Interviewer: What surface does this antibody Fv cover on its target, the pyocin knob domain-containing protein from Collinsella stercoris?

The target is: MKANEQKISLNDLTKTGLYTAFSPDNAPSEVKGSWVTVINIVLAGNVNFRSQILWSNNAAYGAYLRNCSSGSWSEWMRL

The starting Fv is: VH: EVQLVESGGGLVQPGGSLRLSCAASGFTISNNFMHWVRQAPGKGLEWVAYIDPKDGFTSYADSVKGRFTISADTSKNTAYLQMNSLRAEDTAVYYCARLPDFMEILDTGETIPSPDYWGQGTLVTVSS VL: DIQMTQSPSSLSASVGDRVTITCRASQSISSYLAWYQQKPGKAPKLLIYSASRLESGVPSRFSGSRSGTDFTLTISSLQPEDFATYYCQQGGSLPFTFGQGTKVEIK

In silico complex, binder last:
Amino acid sequence: MKANEQKISLNDLTKTGLYTAFSPDNAPSEVKGSWVTVINIVLAGNVNFRSQILWSNNAAYGAYLRNCSSGSWSEWMRL
Amino acid sequence: EVQLVESGGGLVQPGGSLRLSCAASGFTISNNFMHWVRQAPGKGLEWVAYIDPKDGFTSYADSVKGRFTISADTSKNTAYLQMNSLRAEDTAVYYCARLPDFMEILDTGETIPSPDYWGQGTLVTVSS
Amino acid sequence: DIQMTQSPSSLSASVGDRVTITCRASQSISSYLAWYQQKPGKAPKLLIYSASRLESGVPSRFSGSRSGTDFTLTISSLQPEDFATYYCQQGGSLPFTFGQGTKVEIK
């Protein structure tokens, strides 16, 4: 089993895909200490424009959305 | 080679304090989650606490909240467990373990990391 | 807290036997389950992670499977060095919890 060379940050996801991680950096604060699943979407092949949908493995919480526009991430919005 | 070495265990009276150390080599603790797990003599394993050394986030088992403090010094690549107000039921071998920091694209089947490297443990005995 | 109910508590088997150990989670933990081997006086050693994935350096006679909240560790042909206590551990939510262990004795 491999370890990452750097602490995982959701800001560093540059491929469209479905990801899972434990307590990743730049996730909503209330999901710290839990497993999350993240849909990361790179728009038009440009990493400066991305959308992320996130939820924790605790089914009691809803999903969260944020967007990257011109390299800057919005706040997480609970859906 | 990944290694974790615990130290600081010993005999202590109830109400006393000890500080355990977990020195890591072969990996950087700031890129991992560090855990303490204990095992009372002849008993099973009990999770105690974890720390994310990068941002300092911590979590504790209810049995130790308010008495134990986990910390990390990334410059020394070492995690610590400060144990205060020790009780007889805290008598155990204390292991440190790493949980890899991990994120993976799901394509088929899910890969979920687990604590993969453990130290050999340090014995804490709380006795009059 | 998620309880892990492990069975049997102990077993005796002969070299070459197929051995099966089970854990049941008190609620869904997806595939966030590990199996550990612990020999007397030693730290636990990771055998299986993600319910069914074999850790590097672990013999292929070890395997894991999941059916809902039921998890199974199988040793296809028991060897003398497999004398140990085995623990399941859920890693799906804190606090991480362990089964009570299964002691495997070789006749």
């Amino acid at each position: 089993m491999k370890a990452n060379e750097q602490k995982i940050s959701l800001n560093d996801l540059t491929k469209t895909g479905l990801y899972t991680a434990f307590s990743p950096d730049n996730a909503p604060s209330e999901v710290k200490g839990s497993w999350v699943t993240v849909i990361n979407i790179v728009l038009a092949g440009n990493v400066n424009f991305r959308s992320q949908i996130l939820w924790s493995n605790n089914a009691a919480y809803g999903a969260y959305l944020r967007n990257c526009s011109s390299g800057s991430w919005s706040e997480w919005m609970r859906l | 080679e990944v290694q974790l070495v615990e130290s600081g265990g010993g005999l202590v009276q109830p109400g006393g304090s000890l500080r355990l150390s977990c020195a890591a080599s072969g990996f950087t603790i700031s890129n991992n989650f560090m855990h303490w797990v204990r095992q009372a003599p002849g008993k099973g394993l009990e999770w105690v606490a974890y720390i994310d050394p990068k941002d300092g986030f911590t979590s504790y088992a209810d049995s130790v909240k308010g008495r134990f403090t986990i910390s990390a010094d990334t410059s020394k690549n070492t995690a610590y467990l400060q144990m205060n107000s020790l009780r007889a039921e805290d008598t155990a071998v204390y292991y440190c373990a790493r949980l890899p920091d991990f994120m993976e694209i799901l394509d088929t089947g899910e890969t979920i990391p687990s604590p993969d490297y453990w130290g050999q443990g340090t014995l804490v005995t709380v006795s009059s | 807290d998620i309880q892990m109910t492990q069975s049997p508590s102990s077993l005796s088997a002969s070299v070459g036997d197929r051995v099966t150990i089970t854990c049941r989670a008190s609620q869904s933990i997806s595939s966030y389950l590990a199996w550990y081997q612990q020999k007397p006086g030693k730290a636990p050693k990771l055998l299986i992670y993600s319910a069914s994935r074999l850790e590097s350096g672990v013999p292929s006679r070890f395997s894991g499977s999941r059916s809902g909240t039921d998890f199974t560790l199988t040793i296809s042909s028991l060897q003398p060095e497999d004398f140990a206590t085995y623990y399941c551990q859920q890693g799906g939510s804190l606090p991480f919890t362990f089964g009570q262990g299964t002691k495997v004795e070789i006749k």

Designer: It covers strands bearing Y19, F22 and W35, the N-terminal stretch around K7, and a loop carrying K32. Every structure and outcome here is a computed prediction, untested by experiment. Numbering is sequential along each chain. Binder residues are marked heavy-chain or light-chain, and the rest are the target's.

Interviewer: Is the first trial, heavy-chain N31W with light-chain Y49R, likely to harm binding?

Designer: Yes, it is likely harmful. The asparagine hydrogen-bonds to the backbone of E5 and K7, and the tyrosine rests against M1. The variant has no reliable pose, and neither edit can be blamed alone.

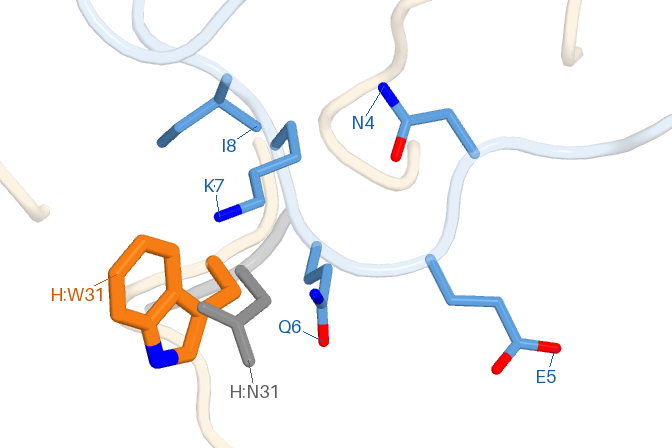
Heavy-chain N31W near E5 and K7, with the old side chain gray, the new one orange and target residues blue. In every panel, a dashed line is a polar contact in that particular model; the text goes by what most predictions agree on, which may be fewer bonds.

Interviewer: How does heavy-chain D52I with light-chain E55R change affinity?

Designer: It probably lowers it. The aspartate forms salt bridges with K7 and K32, and the glutamate hydrogen-bonds to the M1 backbone. Losing those acids may be the cost, though the new placement is uncertain.

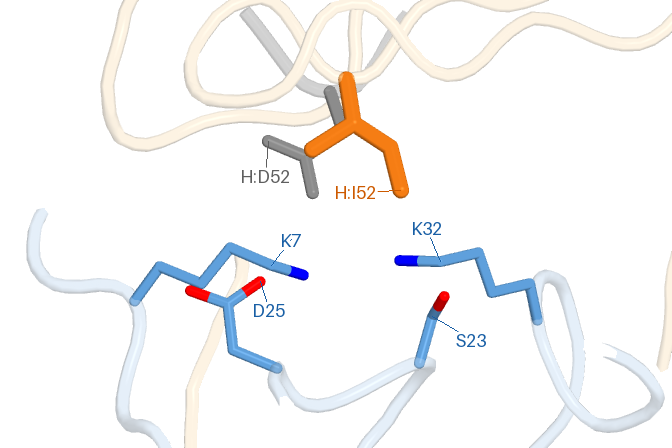
Heavy-chain D52I near K7, D25 and K32.

Interviewer: Would heavy-chain F33D with Y50K bind better or worse than the running best?

Designer: Worse, by prediction. Both original rings lie against F22, which charged groups would presumably cover less well. No dependable pose emerges to confirm that.

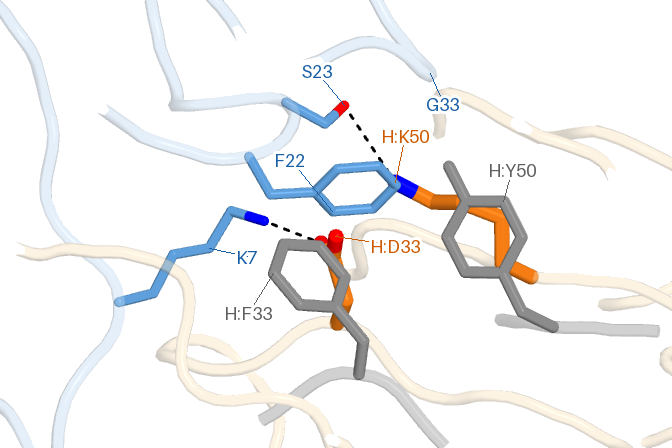
Heavy-chain F33D and Y50K near F22, S23 and G33.

Interviewer: Is heavy-chain Y50R alone likely to hurt?

Designer: Yes, it is predicted to. Tyrosine contacts F22 and G33, while the arginine variant cannot be placed with confidence. A flexible cation may be a poor substitute for a ring here.

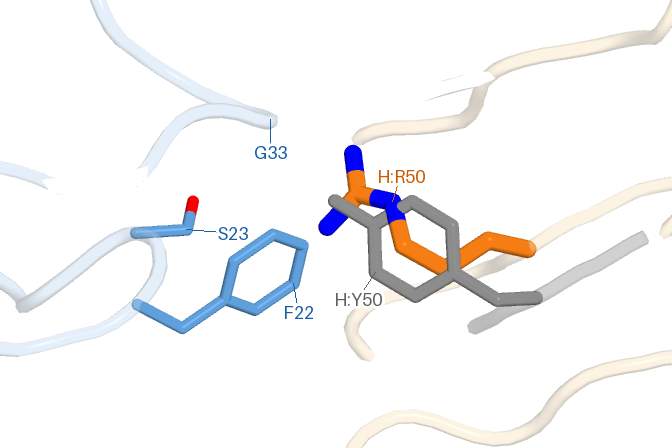
Heavy-chain Y50R near F22 and G33.

Interviewer: What do heavy-chain F57Y, D101E and M103I together do to affinity?

Designer: They probably leave it unchanged. Tyrosine adds a hydrogen bond to the K32 backbone, and isoleucine keeps methionine's hydrophobic neighbours while gaining a backbone bond with K7. But glutamate loses aspartate's K7 salt bridge and approaches the like-charged D25. Gains and losses may cancel, and the edits are not kept.

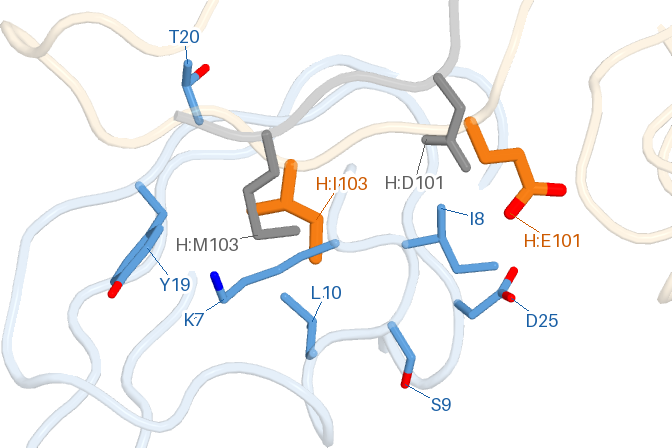
Heavy-chain M103I and D101E near K7, I8, Y19 and D25.

Interviewer: Would heavy-chain L106I bind better or worse?

Designer: It is expected to bind worse. Leucine pairs its backbone with L18 and nestles against L18 and T20. Isoleucine branches closer to the backbone and might disturb that fit, but its pose is unresolved.

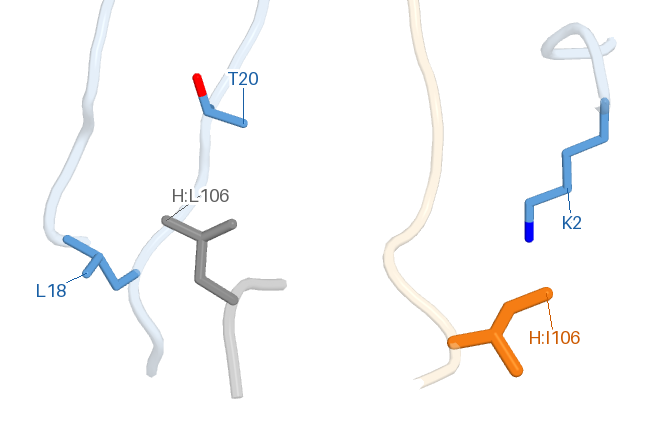
Heavy-chain L106I laid onto the earlier design's pose, near L18 and T20.

Interviewer: Is heavy-chain N31K likely to be harmful?

Designer: Yes, likely so, and it yields no trustworthy pose. Like tryptophan earlier, lysine may be too large to reproduce asparagine's bonds to the E5 and K7 backbone.

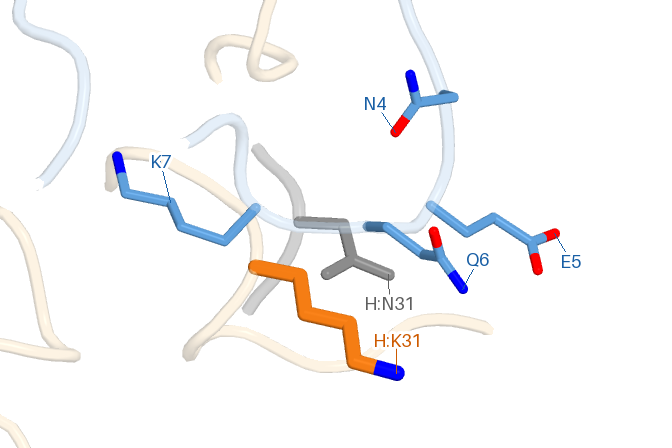
Heavy-chain N31K near E5, Q6 and K7.

Interviewer: How does heavy-chain N32V change affinity?

Designer: It probably raises it greatly, and this variant replaces the starting design as the running best. Asparagine only grazes A3, and valine only brushes E5, Q6 and K7, but the pose shifts. Heavy-chain S30 gains a backbone hydrogen bond to K7, heavy-chain D52 settles against K7, and heavy-chain N31 trades its earlier hydrogen bonds for backbone pairing with K7. The benefit therefore seems indirect.

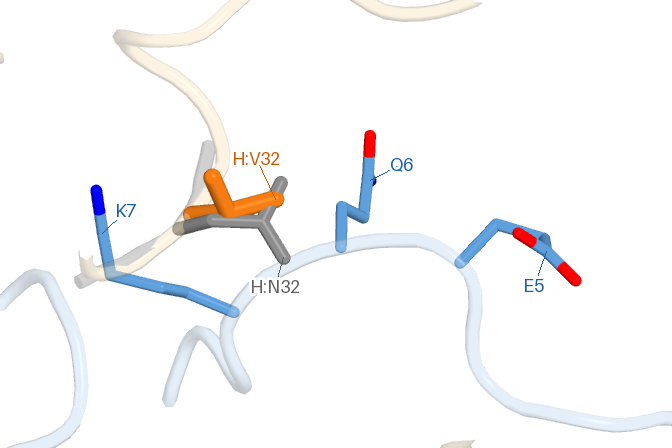
Heavy-chain N32V near E5, Q6 and K7, with the old binder laid onto the new pose.

Interviewer: Would heavy-chain F33D with D107L bind better or worse than that?

Designer: Neither; the prediction is about the same, so both are dropped. The new aspartate gives up phenylalanine's contacts with F22 and S23 but forms a salt bridge with K7. That may offset leucine's loss of the old aspartate's hydrogen bond to the L18 backbone.

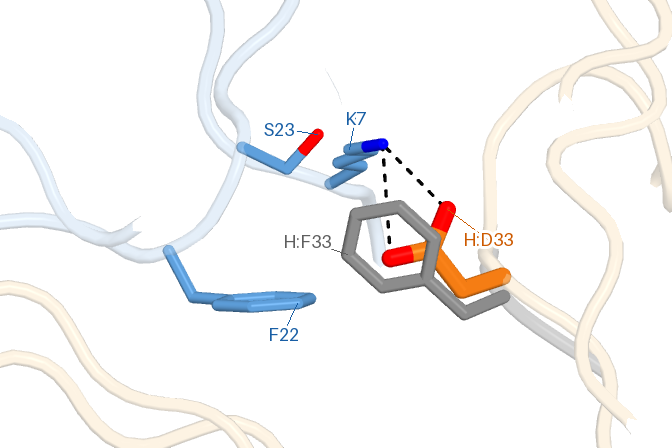
Heavy-chain F33D near K7, F22 and S23.

Interviewer: Is heavy-chain D55W likely to damage binding?

Designer: Yes, severely, according to the prediction. Aspartate pairs with the positive K32, which a bulky neutral ring cannot do in the same way. With no convincing pose, lost charge and added bulk are both possible causes.

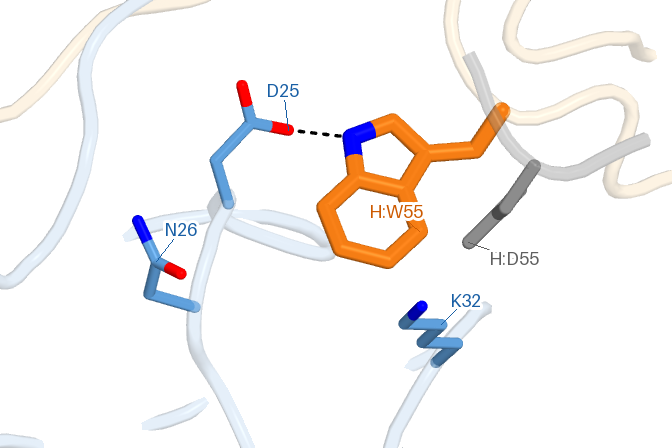
Heavy-chain D55W near D25 and K32.

Interviewer: What does heavy-chain D107Y do to affinity?

Designer: It probably lowers it sharply. Aspartate touches G17 and hydrogen-bonds to the L18 backbone, whereas tyrosine just leans on L18. The leucine variant also loses that bond without a net penalty, so the ring's size may matter too.

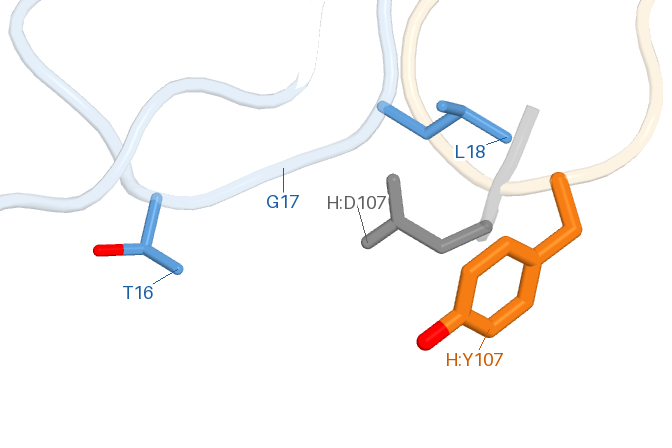
Heavy-chain D107Y near G17 and L18.

Interviewer: Would heavy-chain D107N with I112G bind better or worse?

Designer: Worse, as modelled. Asparagine keeps the L18 bond but loses G17, glycine gives up isoleucine's light touch on K2 and N4, and heavy-chain M103 loses contact with L13. Thinner packing may explain it, through either edit.

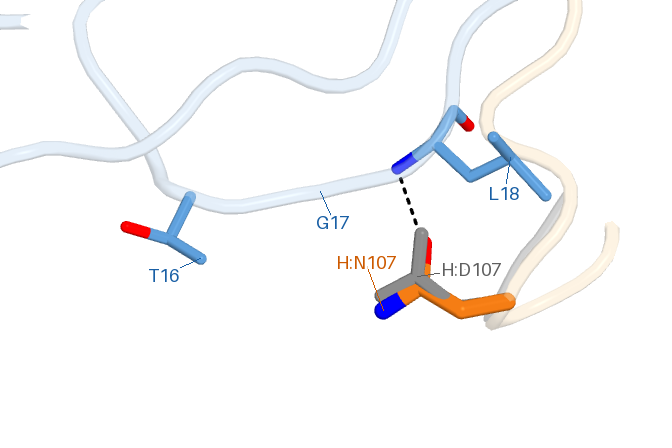
Heavy-chain D107N near G17 and L18.

Interviewer: Is heavy-chain S114T with light-chain Y32R likely to be harmful?

Designer: No, it is likely beneficial, and both join the running best. Serine has no stable contact, while threonine skims N4, E5, Q6 and I8. Arginine lies against W35 as tyrosine does, and heavy-chain E104 gains contact with T20. A cation can suit a tryptophan ring, but neither edit is tried alone.

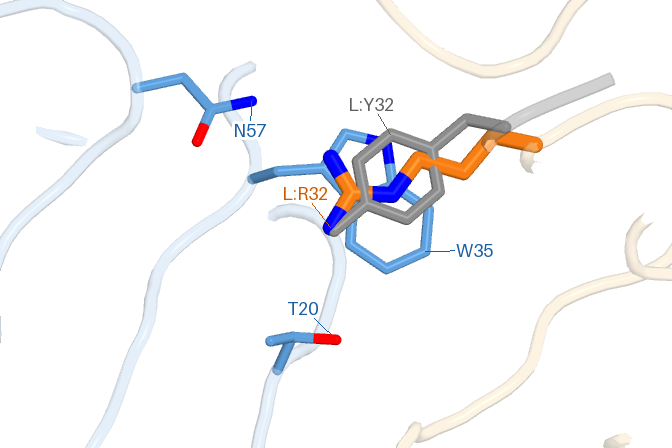
Light-chain Y32R near T20, W35 and N57.

Interviewer: How does heavy-chain M103L with light-chain F96W change affinity?

Designer: It probably leaves it unchanged, so the running best stands. Leucine meets I8, L13 and Y19 just as methionine does, and tryptophan takes over phenylalanine's contact with F22. Heavy-chain E104 also reaches W35, without evident benefit.

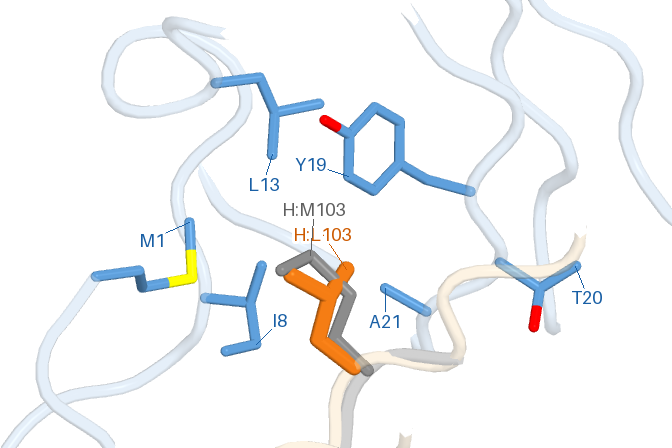
Heavy-chain M103L near I8, L13 and Y19.

Interviewer: Would heavy-chain V32H bind better or worse?

Designer: About the same, by prediction, so valine stays. Histidine goes beyond valine's glancing contacts, bonding to the E5 backbone and pressing on Q6, and heavy-chain N31 gains a bond to Q6. However, heavy-chain R98 loses its own E5 bond, which may even things out.

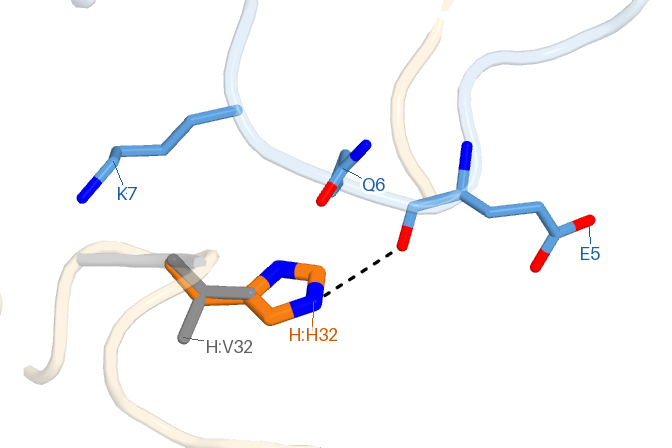
Heavy-chain V32H near E5, Q6 and K7.

Interviewer: Is light-chain F96W by itself likely to hurt?

Designer: No, it is likely neutral, and it is not kept. Either ring sits against F22, and the larger one finds no extra partner.

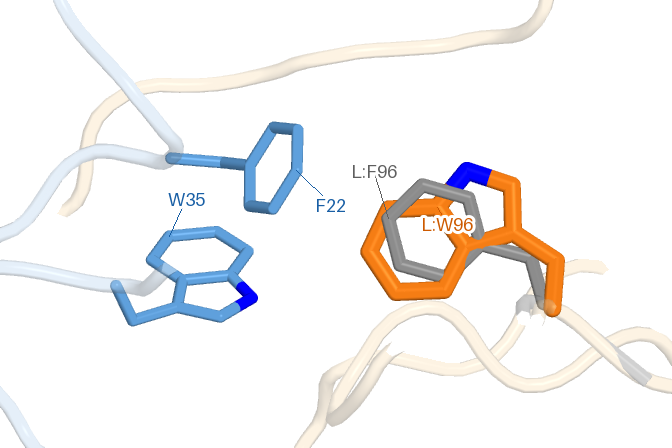
Light-chain F96W near F22 and W35.

Interviewer: How do heavy-chain V32H, M103L and D116G together change affinity?

Designer: They probably raise it, and all are carried forward. Histidine and leucine repeat their earlier contacts, and neither aspartate nor glycine steadily touches the target. Elsewhere, heavy-chain E110 gains a salt bridge with K2, heavy-chain I112 meets K2, and heavy-chain E104 meets W35, while heavy-chain R98 and F102 let go of the target's E5 and W35. Glycine might let the CDR-H3 loop resettle, but no variant isolates it.

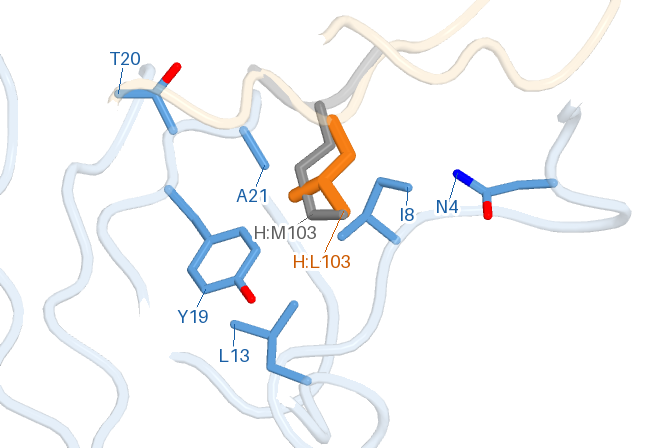
Heavy-chain M103L near I8, L13 and Y19.

Interviewer: Would heavy-chain S30D bind better or worse than the running best?

Designer: Neither; computed binding is about the same, and serine stays. Both residues scarcely reach K7. The bridge from heavy-chain E110 to K2 disappears, which suggests it is dispensable.

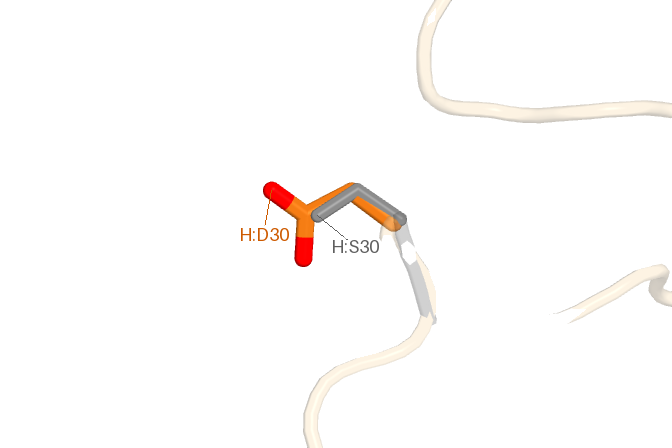
A close-up of heavy-chain S30D.

Interviewer: Which design is best overall?

Designer: The one with heavy-chain N32H, M103L, S114T and D116G plus light-chain Y32R. It is predicted to bind far better than the start, with a confidently modelled interface.

Its sequence is: VH: EVQLVESGGGLVQPGGSLRLSCAASGFTISNHFMHWVRQAPGKGLEWVAYIDPKDGFTSYADSVKGRFTISADTSKNTAYLQMNSLRAEDTAVYYCARLPDFLEILDTGETIPTPGYWGQGTLVTVSS VL: DIQMTQSPSSLSASVGDRVTITCRASQSISSRLAWYQQKPGKAPKLLIYSASRLESGVPSRFSGSRSGTDFTLTISSLQPEDFATYYCQQGGSLPFTFGQGTKVEIK

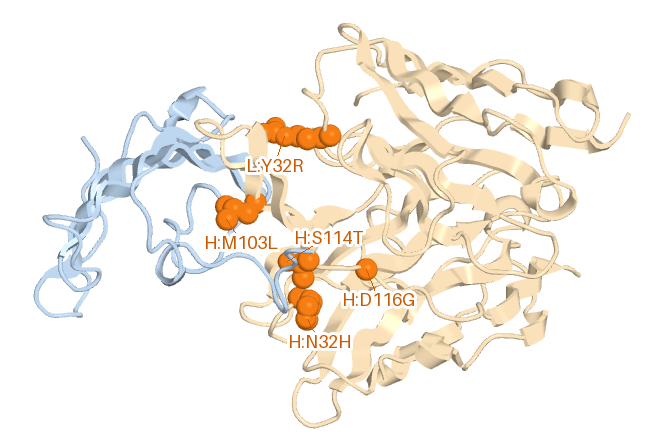
The final complex, with the target pale blue, the binder pale orange and side chains that differ from the start as orange spheres.

Interviewer: So what does this target want from a binder?

Designer: The predictions favor acids at heavy-chain 52 and 55, facing the K7 and K32 pair, and aromatics around F22 at heavy-chain 50 and light-chain 96. Heavy-chain 33 adds another ring, though aspartate is tolerated there in one pairing. Along E5 to K7, they favor asparagine at heavy-chain 31, followed by valine or histidine.

In CDR-H3, they favor a hydrophobic side chain at heavy-chain 103 against I8, L13 and Y19, backbone pairing from heavy-chain E104 and L106 to the target's T20 and L18, and aspartate at heavy-chain 107. Heavy-chain T114 and G116 and light-chain R32 are supported only in combinations. The predictions argue against large side chains at heavy-chain 31, positive charge at heavy-chain 50, bulky rings at heavy-chain 55 or 107, and even the modest change to isoleucine at heavy-chain 106.